The nanobody covered a patch of an archaeal pyridoxamine 5'-phosphate oxidase N-terminal domain-containing protein where a largely hydrophobic helical face met several strand and loop residues. All structures and binding effects were computed predictions, not measurements.

Target sequence: MVKFTPKEIKFLKANEGCRVATSADDNPHISPVTYYFEDGYFYFATDYDTKKYFNLKKNKNIAISVDIYNPGKHKGVVVQGVSTFIEKGSEFKRLYDIFYKNFAWVRAMAWKEGEAPFVKITPKKKASWGIG

Starting nanobody sequence: EVQLVESGGGVVQPGGSLRLSCAASGFTKGILIMYWYRQAAGIERELIARITFEGSTDYVDSVKGRFTISRDNSENTMYLQMNSLRAEDTGLYYCAAAVILDPSGWPTRYWGQGTLVTVSS

Modelled complex:
């Protein structure tokens, strides 16, 4: 299991946005998502009709970047890993409750089982810059 | 087809009142924040009020106490009650919305076309 340093954990918990890279058929795709970091795993939600969902169904390899760009103060954490879908059941409910509590946009949007899955990212490699 | 349509603009005397409306259509869910901007002739468009999905409001100092923003989430409609209008309130009033289109949580900004408010004798 990839282990994050205390400074990396603090950075990841203090941010909520990332860029997600997926691919299928040698065609890469990148898009922004809101993520939640817990116990070394990353979670985000997506619709069933998105390019990232289609790609991850065919290829579970995934990468993410969490970064802050300021000239002279660049910092970030990048991760390569594998994805799994969480579509229903107690783990879906647990993650939905966490997202609902932590993100106002979830309360504004609100969705149910069957409408959108969560994606769990299990890290395999990581790197960071500017974090210490 | 996502649209924001303003209405309620018009000509009013100083000290008068107007109520602007912004009706949102084509959204299924996910209107996180709605905004009112205004643009006077020769000036950049300025944010004057905003309201979150949960009802929290914020105003620029020049309109505090005179303007009240509200929203009806069941009808996807936002309102701006403008009281004690002054000549400097004259301008084109735009509504805008930050909309979450999918569970990625990343908002897209939408704009209306504007409604004209003229405050003159």
């Amino acid at each position: 299991m990839v282990k994050f340093t205390p400074k990396e954990i603090k950075f990841l918990k203090a941010n909520e946005g990332c860029r997600v890279a997926t691919s299928a058929d040698d065609n890469p795709h990148i898009s922004p998502v809101t993520y939640y970091f817990e116990d070394g795993y990353f979670y985000f939600a997506t619709d069933y009709d998105t390019k990232k969902y289609f790609n991850l169904k065919k290829n579970k390899n995934i990468a993410i970047s969490v970064d802050i760009y300021n000239p002279g103060k660049h910092k970030g954490v990048v991760v390569q890993g594998v994805s799994t879908f969480i579509e229903k059941g107690s783990e879906f409910k647990r993650l939905y409750d966490i997202f609902y509590k932590n993100f106002a946009w979830v309360r504004a949007m609100a969705w149910k089982e069957g409408e959108a899955p969560f994606v769990k990212i299990t890290p395999k490699k990581k790197a960071s810059w500017g974090i210490g | 087809e996502v649209q924001l349509v303003e209405s309620g603009g018009g000509v009013v005397q100083p000290g008068g009142s107007l109520r602007l409306s912004c009706a949102a259509s084509g959204f299924t869910k996910g209107i996180l924040i709605m905004y009112w901007y205004r643009q006077a002739a020769g000036i950049e468009r300025e944010l004057i009020a905003r309201i979150t999905f949960e009802g929290s409001t914020d105003y620029v100092d020049s309109v505090k106490g005179r303007f009240t923003i509200s929203r009806d989430n069941s009808e996807n409609t936002m309102y701006l009650q403008m009281n004690s209008l002054r000549a400097e309130d004259t301008g084109l009033y735009y509504c805008a919305a930050a909309v979450i289109l999918d569970p990625s949580g990343w908002p897209t900004r939408y704009w209306g076309q504007g409604t004209l408010v003229t405050v003159s004798s």

Numbering was sequential along each chain and followed no antibody scheme. Initially, binder K29 and L32 (CDR1), F53 and E54 (CDR2) and I100 (CDR3) lay along the target's A104–M109 helical segment, while CDR3 residues 102–106 reached the loops and strands. Each variant was ranked against the template, the best design at that point.

In predicted binding, the G30L variant was impaired. The CDR1 glycine had only grazed target A108 and M109, and with leucine the complex could not be modelled reliably. The loop may have needed glycine's small size or backbone freedom.

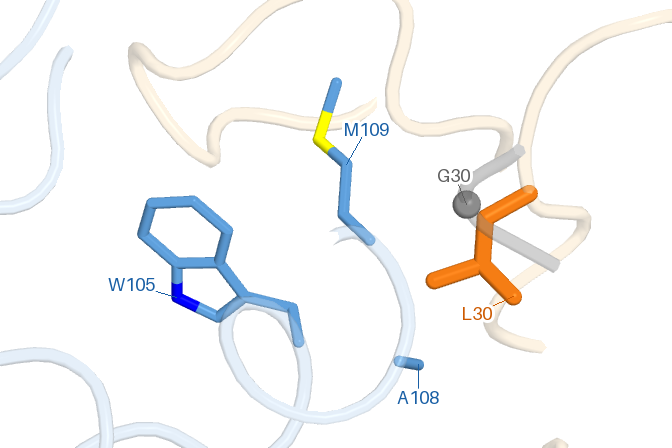
G30L is shown with target W105, A108 and M109, with the old side chain in gray, the new one in orange and target residues in blue. Only one of the repeated predictions is pictured each time, with dashes for its possible hydrogen bonds; a bond that most other predictions lack is treated as absent in the text.

The P103A form was predicted to perform better than the template and replaced it. The CDR3 proline had rested against target A45, T46, D47, M109, W111 and A116. Alanine kept the packing with A45 and T46 and made a backbone hydrogen bond to D47, which also gained a salt bridge with binder K29. Freeing the backbone NH, which proline lacks, plausibly suited this acidic site.

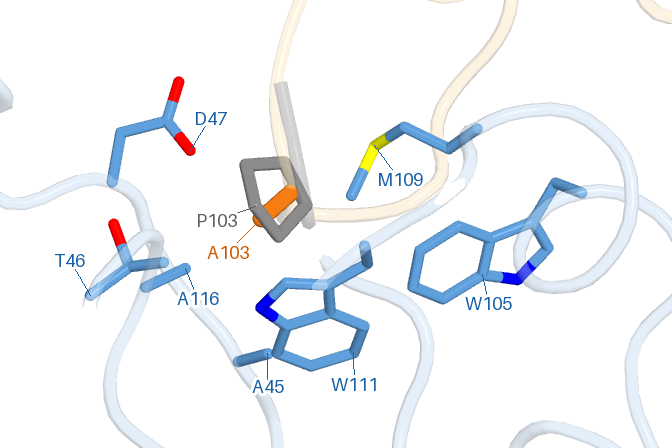
P103A is shown with target A45, T46, D47, M109, W111 and A116.

Given D102M and G105F, the next variant was expected to fall far short of the template. In CDR3, D102 had brushed target D47 and M109, and the G105 backbone had hydrogen-bonded to target T34. No dependable binding mode emerged. Added bulk may have distorted the loop, but neither substitution was tested alone.

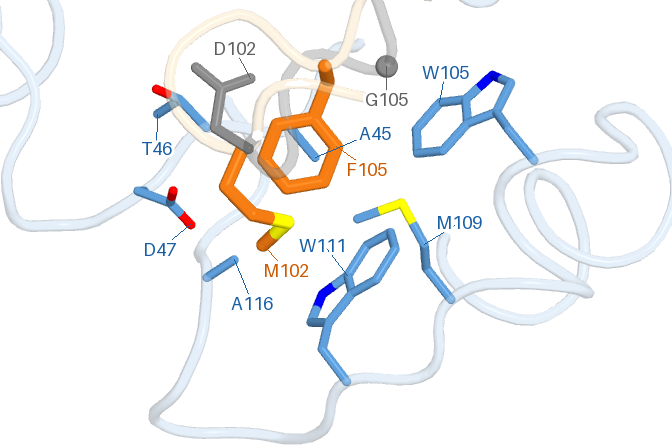
G105F and D102M are shown with target A45, T46, D47, W105 and M109.

Combining F53Y with L101P was predicted to leave the nanobody much less able to bind. Binder F53 had lain against target R107 and A108, whereas L101 in CDR3 had scarcely reached target D47. The variant's placement was uncertain, and the effect of the added hydroxyl could not be separated from proline's restriction of the backbone.

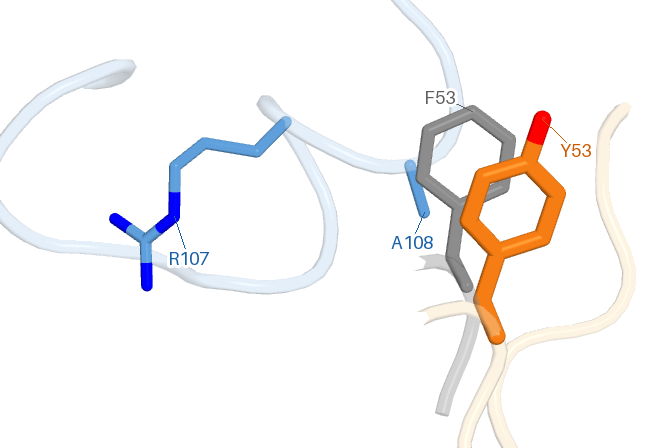
F53Y is shown beside target R107 and A108.

With L32I and W106I, the modelled hold on the target was neither clearly firmer nor looser, and the template was retained. Binder residue 32 shifted from target A104 to W105. The binder's smaller residue 106 kept target P32 and V33 but lost G17 and R19. Binder K29 lost its salt bridge, while binder A103 gained contact with target W111, so gains and losses may have balanced.

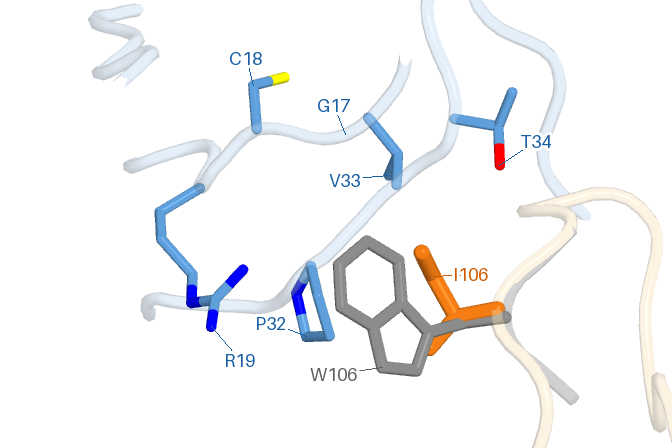
W106I is shown with target G17, R19, P32 and V33.

A103W was expected to impair binding. The binder's alanine had fitted against target A45 and T46 with its backbone bonded to D47, whereas tryptophan yielded no trustworthy arrangement. The indole was presumably too large for this site.

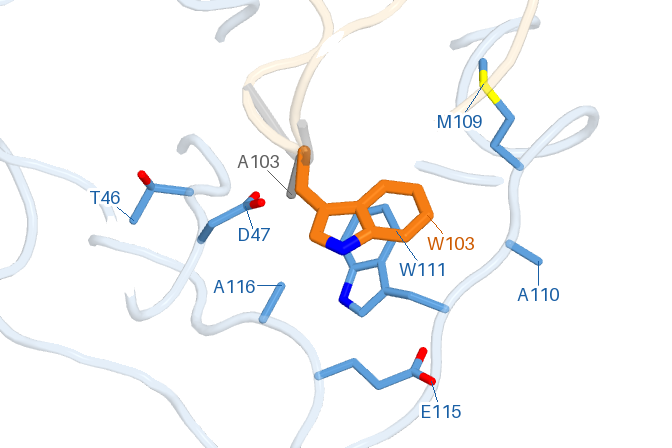
A103W is shown with target T46, D47, M109, W111 and A116.

Predicted binding was impaired in the W106L variant. The binder's tryptophan had spanned target strand residues G17, R19, P32 and V33, and the leucine variant could not be placed with confidence. Leucine may have covered too little surface, although the tolerance of isoleucine alongside L32I suggested that size was not the whole explanation.

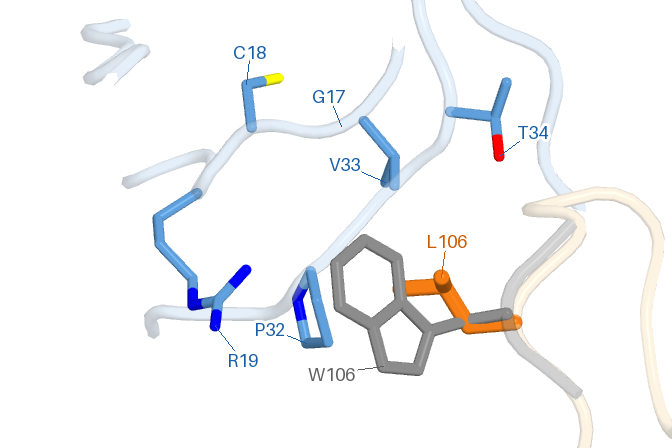
W106L is shown with target G17, R19, P32 and V33.

The A98D form was computed to perform far better than the template and was carried forward with P103A. Neither alanine nor aspartate at this CDR3 position made steady contact with the target, and the only gain was between binder A103 and target M109. The contacts did not explain so large an effect, though an indirect influence on loop shape was possible.

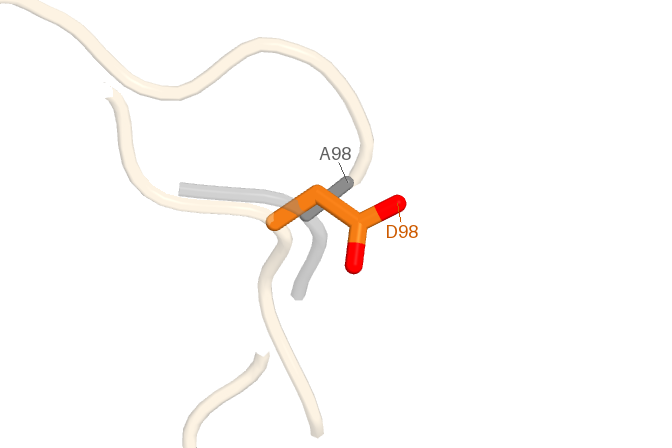
A98D is shown with no target residue near enough to be drawn.

With K29I, the nanobody was expected to bind far more weakly than the updated template. The CDR1 lysine had paired its charge with target D47 and leaned on target M109. Isoleucine gave no reliable complex, perhaps because it could not supply that charge.

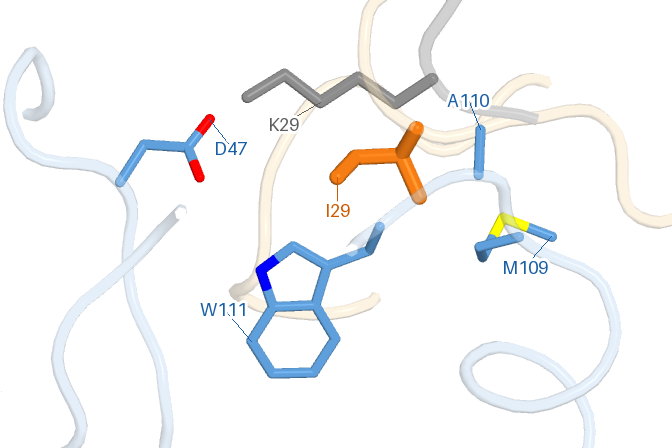
K29I is shown with target D47, M109, A110 and W111.

The K29V substitution was predicted to leave the binder much less able to engage the target. Valine kept contact with target M109 but lost the salt bridge, and binder D102 now sat near the like charge of target D47. Binder I100 and A103 parted from target A108 and M109, respectively, and binder W106 lost a hydrogen bond to the target V33 backbone. Hydrophobic contact alone appeared insufficient at position 29.

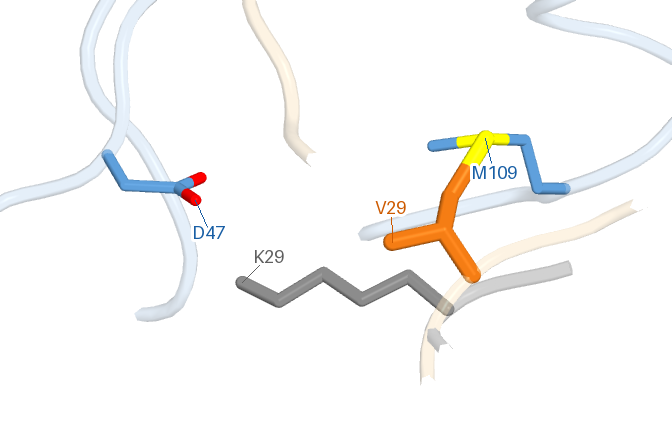
K29V is shown beside target D47 and M109.

Judged against the template, the modelled hold of the variant bearing I31Q and W106L was far looser. Binder I31 in CDR1 had only skimmed target A108, while binder W106 had covered the strand patch. No convincing pose was obtained. W106L had been unfavorable alone on an earlier template, but the share due to the polar glutamine remained unknown.

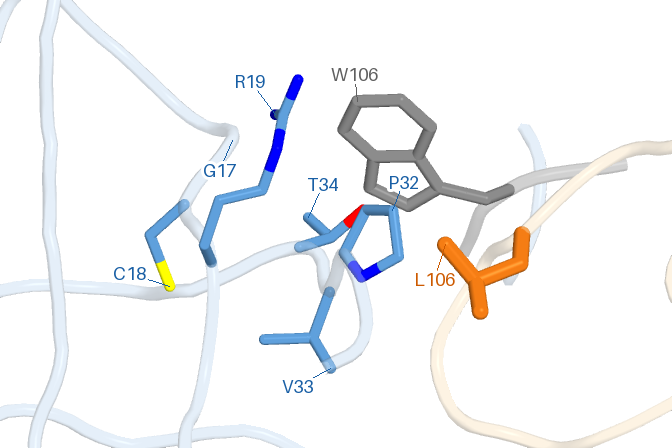
W106L is shown with target G17, C18, R19, P32, V33 and T34.

Together, F53V and W106I were predicted to impair binding severely. Valine still touched target A108, but isoleucine gave up target G17, R19 and the hydrogen bond to V33, retaining only packing with P32 and V33. Binder I100 and A103 each lost a helix contact, and binder D102 approached target D47. Shrinking two aromatic side chains may have loosened the interface, though neither change could be blamed individually.

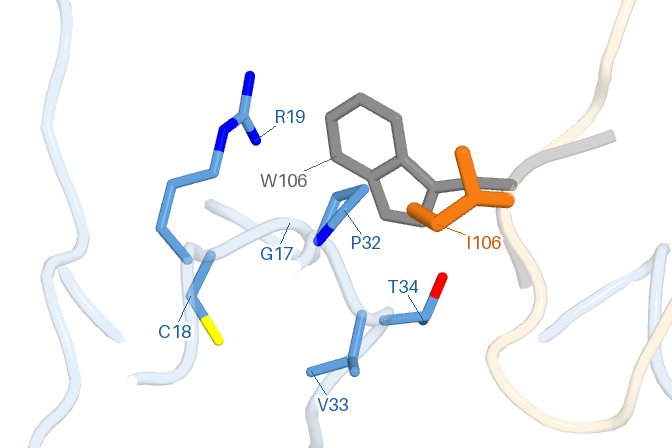
W106I is shown with target G17, C18, R19, P32, V33 and T34.

In computed binding, the K29W variant was greatly impaired. Tryptophan lay against target D47, M109 and W111 and replaced the salt bridge to D47 with a hydrogen bond. Binder I100, A103 and W106 lost the same contacts as with K29V. Since all three uncharged replacements fared badly, lysine's positive charge probably mattered more than extra packing.

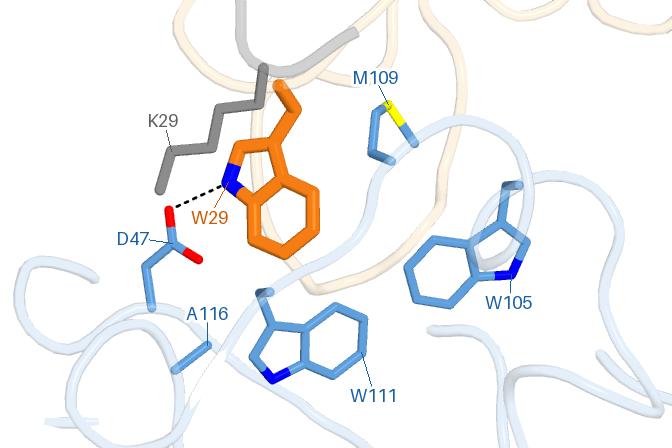
K29W is shown with target D47, M109 and W111.

The W106Y form was predicted to perform far worse than the template. Tyrosine stayed against target P32 and V33 and hydrogen-bonded to R19, but lacked tryptophan's packing with G17 and R19 and its bond to the V33 backbone. Binder I100 and A103 again lost target A108 and M109. A smaller aromatic side chain apparently could not replace the indole's shape and NH donor.

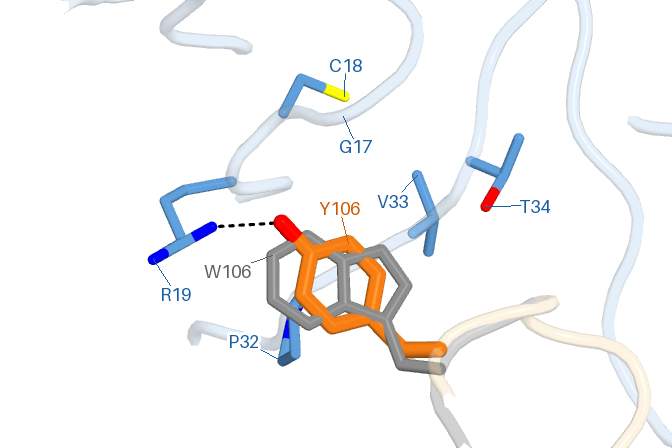
W106Y is shown with target G17, R19, P32 and V33.

Given I100L and A103T, the variant was expected to surpass the template in binding, and both substitutions were kept. Leucine stayed on target W105 and M109 but left A108. Threonine retained the backbone hydrogen bond to target D47 and added bonds to D47 and the T46 backbone, while its packing shifted from target A45, T46 and M109 to D47 and W111. A backbone bond to target T34 passed from binder G105 to S104, and binder D102 came close to the like-charged D47. The new hydroxyl plausibly suited this polar loop, but neither substitution was tested alone.

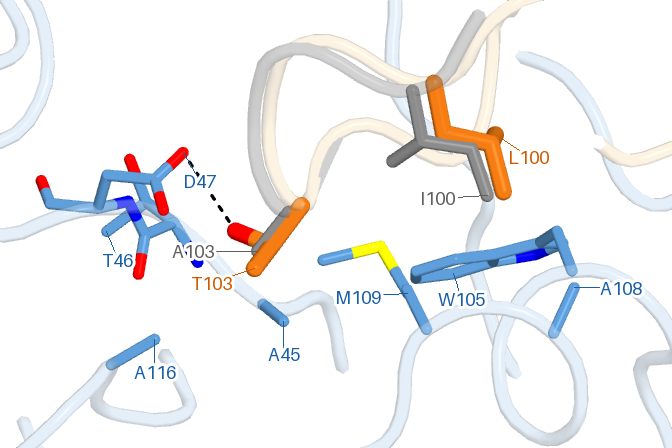
A103T and I100L are shown with target A45, T46, D47, W105, A108 and M109.

The best design overall differed from the start by A98D, I100L and P103T. It ranked far above the starting nanobody in predicted binding, and its interface was modelled with confidence.

Final nanobody sequence: EVQLVESGGGVVQPGGSLRLSCAASGFTKGILIMYWYRQAAGIERELIARITFEGSTDYVDSVKGRFTISRDNSENTMYLQMNSLRAEDTGLYYCAADVLLDTSGWPTRYWGQGTLVTVSS

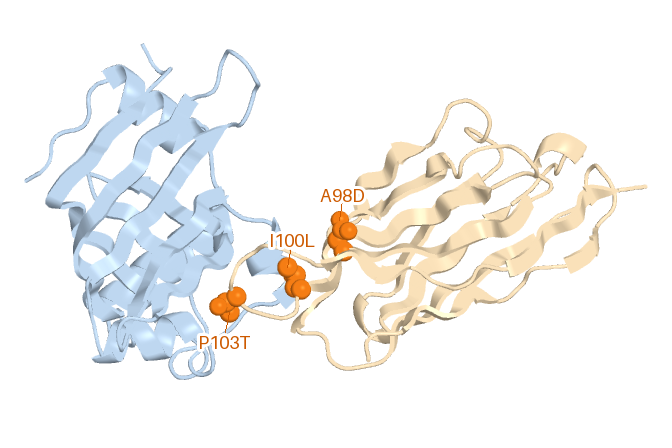
The whole final complex is shown with the target in pale blue, the binder in pale orange and the side chains that differ from the start as orange spheres.

Taken together, the predictions favored a binder that engaged three parts of this target. At the loop around target D47, they favored a positively charged lysine at binder position 29 and a small residue with a free backbone NH at 103, either alanine or, alongside L100, threonine. On the target's strands, they favored tryptophan at binder position 106 to span G17, R19, P32 and V33, with the neighboring CDR3 backbone hydrogen-bonded to T34. Along the target's helix, the best design presented hydrophobic L32, F53 and L100, and its E54 paired with target R107. Aspartate at binder position 98 was strongly preferred despite making no steady contact. The predictions argued against uncharged residues at binder position 29, bulk at 30 or 103, and leucine or tyrosine at 106, where isoleucine was tolerated only alongside L32I. They also disfavored the pairs D102M with G105F, F53Y with L101P, I31Q with W106L, and F53V with W106I, without resolving each substitution's share.